Interviewer: The target is 7,8-dihydroneopterin aldolase from Gammaproteobacteria.

Target sequence: MLDIVSVKGLKVSTTIGILDWEKEILQPLVIDLDMYHSCQEAAVTGNIYDALDYAAVSESVRTLLQGSAWGLIETVAEDVAKHIMERFNVRGMTICVKKPTAVAEAEYVSVTITRGVVSA

Starting nanobody, numbered sequentially along the chain: QVQLQESGGGLVQAGDSLRLSCAASGRTFSIRNMGWFRQAPGKEREFVAGIFWRWGFTHYADFVKGRFTISRDNVKNTVYLQMNSLKPEDTAVYYCAAARRNSPHFREENFDYWGQGTQVTVSS

This is the structural model for those sequences.
């Protein structure tokens, strides 16, 4: 049984898109993370080292996205998921990457992926 | 459809602050972006600051250099421009604008609704 630690609505401005004009500007991305993790040890011990550090995860994601120019939100989703799972020993997660500017008439376009182990 | 009413302009001295307000009325549920533009006499209207209505992301023209701050009040359907450290070069008519679509560009042609403008005059 895996619990879920979530970060919802993480806001990042970065270069995103394959069109030439998109390479010249910053655009908003909104990111939701669900990280499958056992919360029981931290809850019982009170030891911060037994808990998933969602503040550190969030800052690491912002740094990753702001350190590069990006093309497809699919690539963002894959790379962020890989980054989190490797650096924070997260066994499985779901990420949703929203691009509000992708289709003018839509509120946003998004990609949602799930990677790794989602159940025990 | 959407009506925009600016207020808060006036005559001030260099170094002073002003806060502009823009109240939106009508079919405001359709607004996706809002922004401020300005036009000095004999010049083209230029972008000052913009905001993505739902998400609150902000964008500023380079000449702002941290002096101006755009903000919103979703309850009052109002956008604000806090202008600090005003310079004579900031003298212009300031226009509020709103767009029905999310646009990554805050260019004049992407905005559907415009206010009448409010005069800001900064004396040396």
């Amino acid at each position: 049984m895996l619990d879920i630690v979530s970060v919802k609505g993480l806001k990042v401005s970065t270069t995103i898109g394959i069109l030439d004009w998109e390479k010249e500007i910053l655009q908003p991305l909104v990111i939701d993370l669900d990280m499958y993790h056992s919360c029981q040890e931290a809850a019982v011990t009170g030891n911060i080292y037994d808990a998933l550090d969602y503040a550190a995860v969030s800052e690491s994601v912002r740094t990753l996205l702001q350190g590069s120019a990006w093309g497809l939100i699919e690539t963002v989703a894959e790379d962020v998921a890989k980054h989190i799972m490797e650096r924070f020993n997260v066994r499985g997660m779901t990420i949703c990457v929203k691009k509000p500017t992708a289709v003018a008439e839509a509120e946003y376009v998004s990609v949602t992926i799930t990677r790794g182990v989602v159940s025990a | 459809q959407v009506q925009l009413q600016e207020s808060g302009g006036g005559l001030v001295q260099a170094g002073d602050s002003l806060r502009l307000s823009c109240a939106a009325s009508g079919r405001t549920f359709s607004i996706r972006n809002m922004g401020w533009f300005r036009q000095a006499p004999g010049k083209e209207r230029e972008f000052v600051a913009g905001i993505f209505w739902r998400w609150g992301f902000t964008h500023y023209a380079d000449f702002v250099k941290g002096r101006f701050t755009i903000s919103r009040d979703n309850v009052k359907n109002t956008v604000y421009l806090q202008m600090n450290s005003l310079k004579p070069e900031d003298t212009a008519v300031y226009y509020c604008a709103a767009a029905r679509r999310n646009s990554p560009h805050f260019r004049e042609e992407n905005f559907d609704y415009w206010g009448q403008g409010t005069q800001v005059t900064v004396s040396s």

Designer: All structures and effects here are a model's predictions, not measurements, and real binding may differ.

Interviewer: The first candidate has R32->I in the binder's CDR1. What happens?

Designer: Predicted affinity falls sharply. R32 only grazes the target's E105 and E107, yet with isoleucine there the binder cannot be placed reliably. A positive charge near these glutamates may matter more than such light contact suggests. The starting design remains the baseline.

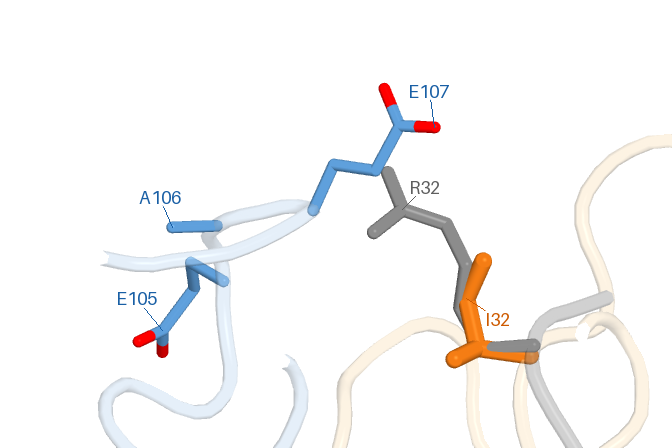
R32->I near the target's E105, A106 and E107, with the old side chain gray, the new one orange and target residues blue. Throughout, dashed lines are the polar contacts of just the one model drawn; a bond that most other predictions lack is treated as absent in the text.

Interviewer: What about R100->P in the binder's CDR3?

Designer: This is expected to be a stronger binder, and it becomes the baseline. Neither arginine nor proline keeps a steady contact with the target, and the neighboring binder residue R101 even loses its salt bridge to the target's E105. The contacts don't explain the gain, though proline restricts the backbone and might hold the loop in a useful shape.

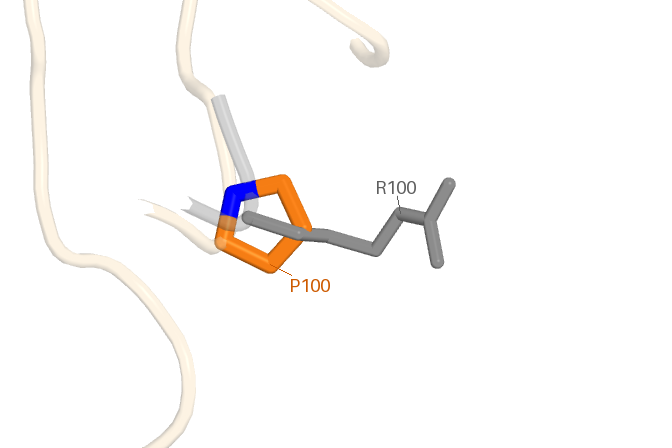
R100->P, with no target residue close enough to be drawn.

Interviewer: Further along that loop, how does N102->F fare?

Designer: It is predicted to be very harmful. The binder's N102 hydrogen-bonds to the target's backbone at P100, A106 and E107, rests against that proline, and pairs backbone to backbone with the target's A104. With phenylalanine, the model finds no convincing arrangement. The ring cannot make asparagine's side-chain hydrogen bonds and is probably too bulky for this spot.

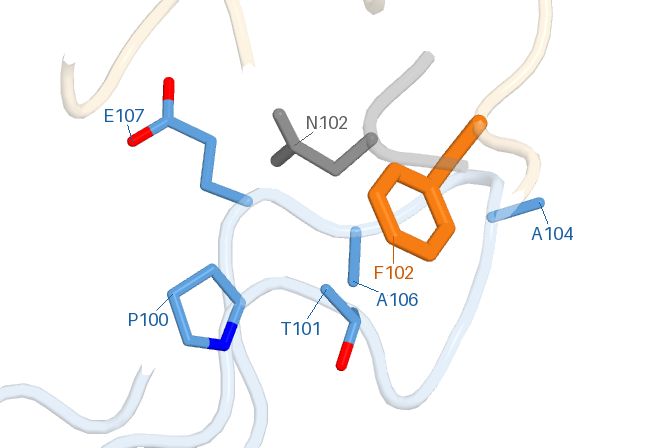
N102->F beside the target's P100, T101, A104, A106 and E107.

Interviewer: And R101->K, next door in the binder?

Designer: Predicted affinity is about the same, so arginine stays. R101 lies against the target's A104. Lysine keeps that contact and also reaches the target's E105, forming a salt bridge. Either long, positive side chain seems to serve, and the added bridge brings no clear benefit, perhaps because water competes for both charges.

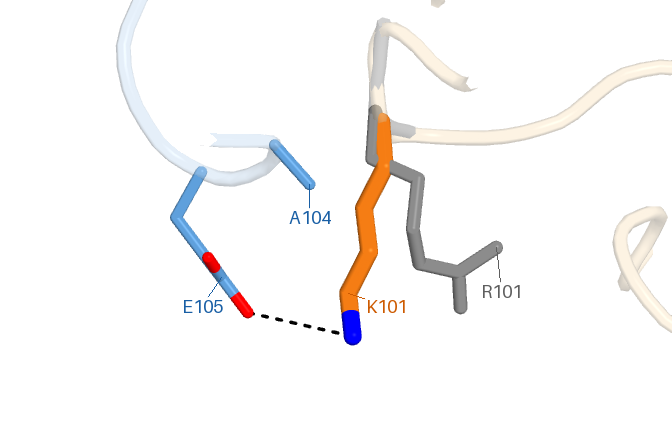
R101->K with the target's A104 and E105.

Interviewer: Over in CDR2, what does F52->R do?

Designer: Predicted affinity rises, and the change joins the baseline. Phenylalanine touches the target's P28 and T101, while arginine keeps only P28. Elsewhere, the binder's R32 settles against the target's E107, N102 against A104 and H105 against I25, although N102 loses its hydrogen bond to the target's P100 backbone. The benefit may come from this resettling, since the arginine itself finds no new partner.

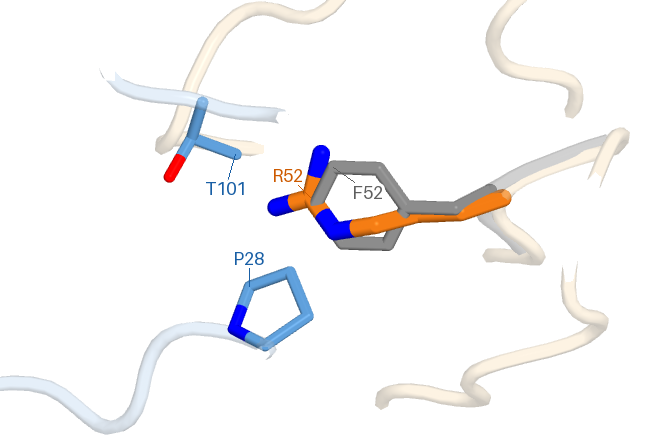
F52->R beside the target's P28 and T101.

Interviewer: How about P104->A in the binder's CDR3?

Designer: It is predicted to be harmless, but no improvement, so proline is kept. The proline sits against the target's W21 and T101, and alanine touches both, along with Q27. A small nonpolar side chain appears sufficient next to that tryptophan.

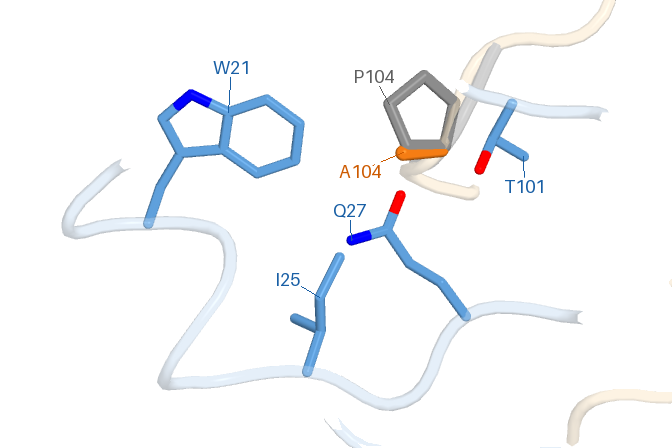
P104->A among the target's W21, I25, Q27 and T101.

Interviewer: What follows from R54->V in CDR2?

Designer: That candidate is expected to be a weaker binder. R54 forms a salt bridge with the target's E107, which the short, uncharged valine only brushes. The binder's R32 also loses its close fit against E107, and its W55 comes away from the target's Y108. The bridge may help hold neighboring residues in place, and R54 stays.

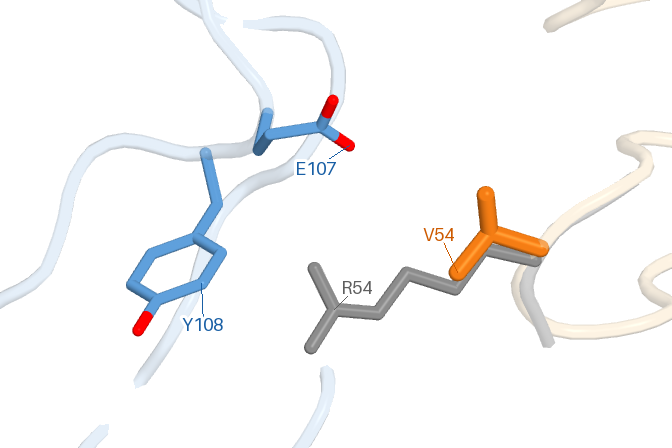
R54->V near the target's E107 and Y108.

Interviewer: Now N110->D, in the binder's CDR3?

Designer: The change is predicted to be helpful and is carried forward. Neither residue has a lasting contact with the target, and the one difference noted elsewhere is that the binder's R32 no longer rests against the target's E107. That doesn't account for the improvement. The new negative charge might stabilize the binder's own arginine-rich loops, but that is a guess.

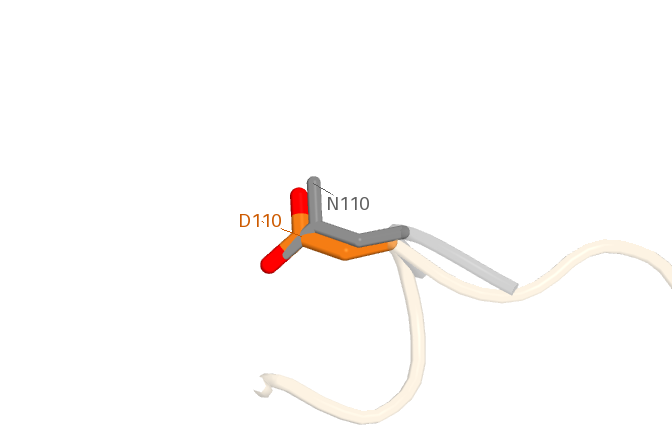
N110->D, with no target residue near enough to show.

Interviewer: Back at the binder's position 54, what about R54->H?

Designer: Predicted affinity falls. The salt bridge to the target's E107 gives way to a faint contact, and the binder's W55 again parts from the target's Y108. Histidine is polar, but shorter than arginine and mostly uncharged at neutral pH. Together with valine, it suggests that this position needs reach and positive charge.

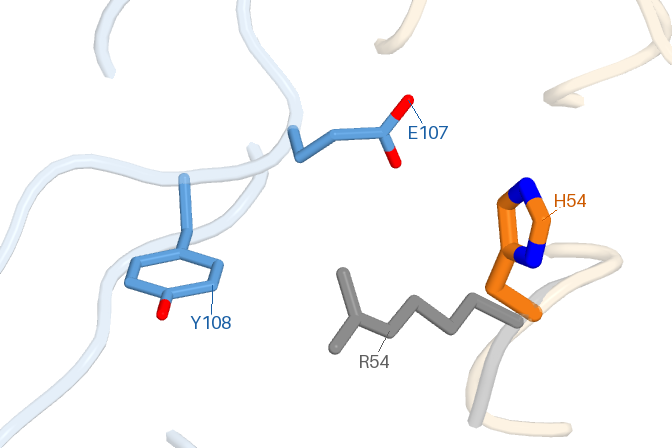
R54->H near the target's E107 and Y108.

Interviewer: How does R32->I do on the current baseline?

Designer: A much weaker binder is expected. By now R32 forms a salt bridge with the target's E107, whereas isoleucine has no stable contact with the target. The binder's N102 gains hydrogen bonds to the target's P100 and E107 backbone, but they don't compensate. Both results at position 32 point to a need for positive charge beside this acidic stretch.

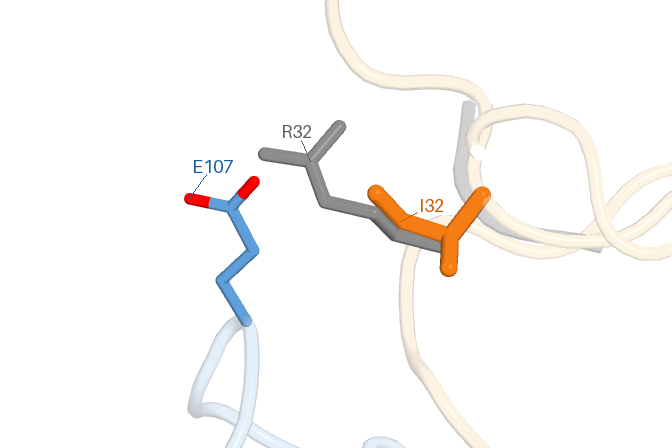
R32->I with the target's E107.

Interviewer: And the binder's P104->E?

Designer: Predicted affinity drops steeply. Proline nestles against the target's W21, Q27 and T101, and with glutamate the model cannot settle on a trustworthy complex. Since alanine is tolerated, losing the proline ring is unlikely to be the cause. More probably, a larger, charged side chain fits badly against these uncharged residues.

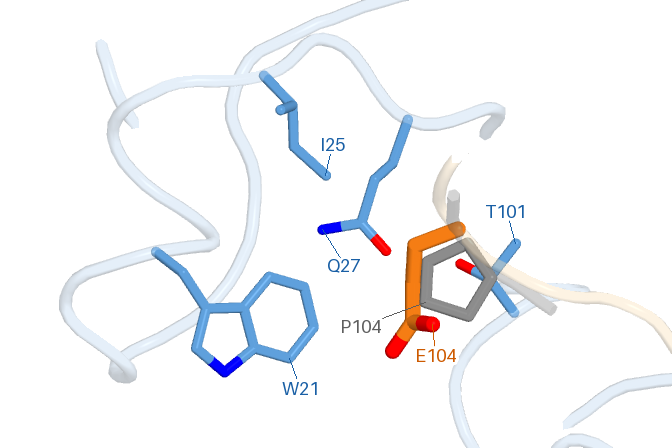
P104->E among the target's W21, I25, Q27 and T101.

Interviewer: What does N102->A do to the binder?

Designer: That is predicted to be highly harmful. In this baseline, N102 lies against the target's A104, shares a backbone hydrogen bond with it, and hydrogen-bonds to the backbone of A106. Alanine merely skims the target's P100, T101 and A104. The binder's R32 picks up a hydrogen bond to the A106 backbone, without rescuing the candidate. With both a larger and a smaller nonpolar residue faring badly, asparagine's compact amide looks important.

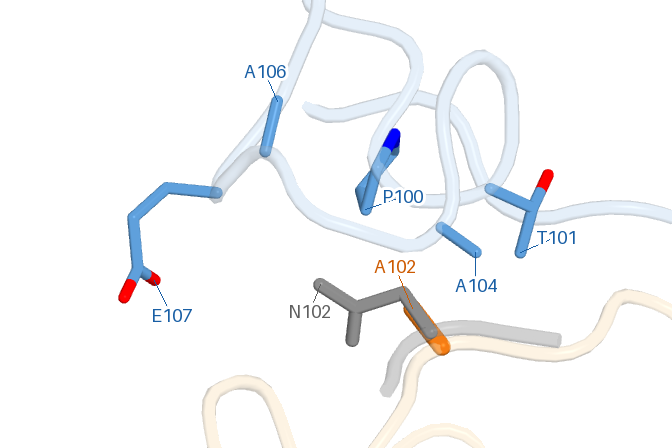
N102->A beside the target's P100, T101, A104, A106 and E107.

Interviewer: What about the binder's P104->A, now that the baseline carries D110?

Designer: Once more, predicted affinity holds roughly level. Alanine touches the target's W21, Q27 and T101 just as proline does, and the binder's R32 gains a closer fit against the target's E107. The two small residues look interchangeable here, and the baseline keeps proline.

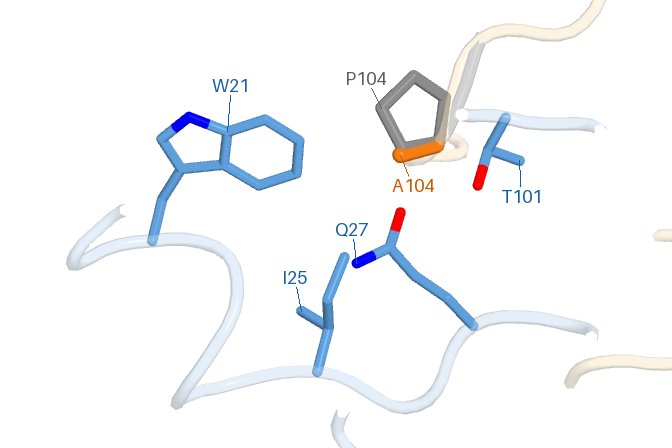
P104->A with the target's W21, I25, Q27 and T101.

Interviewer: How does R101->L turn out in the binder's CDR3?

Designer: It is expected to be a far weaker binder. Arginine rests on the target's A104, but leucine keeps no steady contact, and the whole binder shifts position on the target. Lysine is tolerated here, so a greasy side chain alone seems insufficient. Length and positive charge near the target's E105 may help orient the loop, even without a fixed salt bridge.

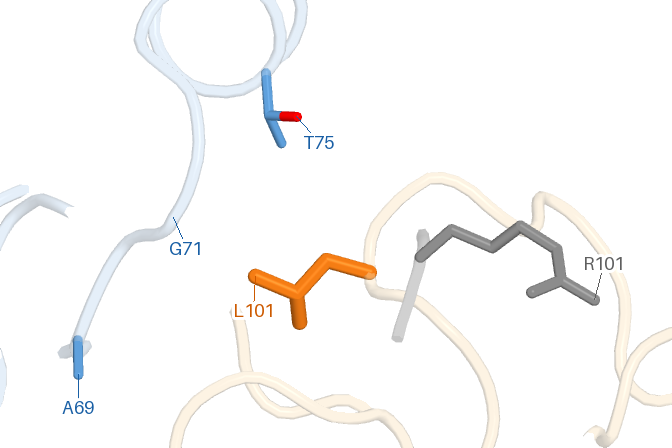
R101->L, with the old binder laid onto the new pose and the target's A69, G71 and T75 drawn.

Interviewer: And H105->N, in the same loop?

Designer: Predicted affinity goes down. The binder's H105 leans on the target's W21 and I25, which asparagine hardly reaches. The binder's W55 gains side-on contact with the target's K11, but that doesn't make up the loss. A flat ring probably covers this hydrophobic patch better than a small amide does.

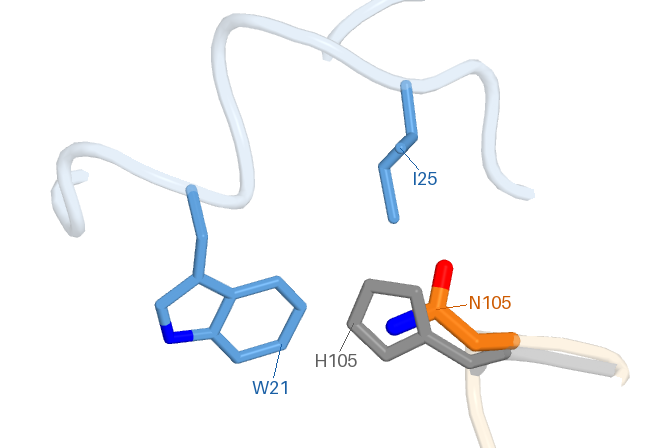
H105->N beside the target's W21 and I25.

Interviewer: Which design comes out best overall?

Designer: The one carrying R100->P, F52->R and N110->D. It is expected to be a much stronger binder than the starting design, and its interface is predicted with confidence.

Its sequence is: QVQLQESGGGLVQAGDSLRLSCAASGRTFSIRNMGWFRQAPGKEREFVAGIRWRWGFTHYADFVKGRFTISRDNVKNTVYLQMNSLKPEDTAVYYCAAAPRNSPHFREEDFDYWGQGTQVTVSS

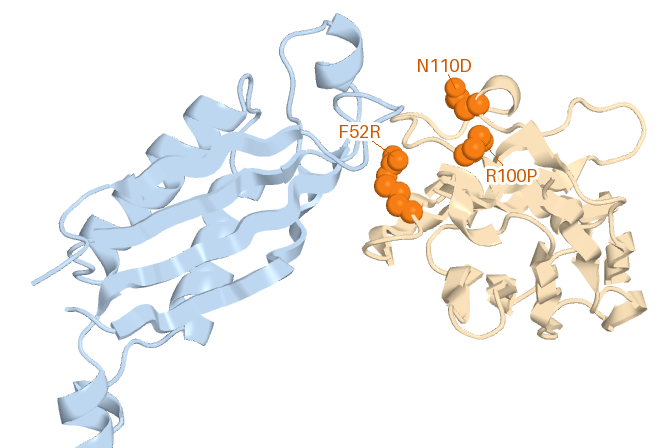
The whole final complex, with the target pale blue, the binder pale orange and side chains that differ from the start as orange spheres.

Interviewer: So what does this target want from a binder?

Designer: The predictions favor positive charge around the target's acidic loop. The binder's R32 and R54 both form salt bridges with the target's E107, and binder position 101, against the target's A104, takes arginine or lysine. They also favor asparagine at binder position 102, where it hydrogen-bonds to that loop's backbone.

At the target's W21, they favor a small nonpolar residue, proline or alanine, at binder position 104, and histidine at 105, which also covers the target's I25. Along the target's strands, the binder's R52 rests on P28, F57 lies across K11, V12, P28 and V30, and W55 hydrogen-bonds to the K11 backbone while touching V30, P100 and Y108. Those two aromatics are never changed, so their importance is inferred from contacts alone. The binder's P100 and D110 are favored without steady target contact, so positions off the interface deserve attention too.

The predictions argue against giving up the binder's positive charge at 32, 54 or 101, placing nonpolar residues at 102, putting glutamate at 104, or trading the ring at 105 for a small amide.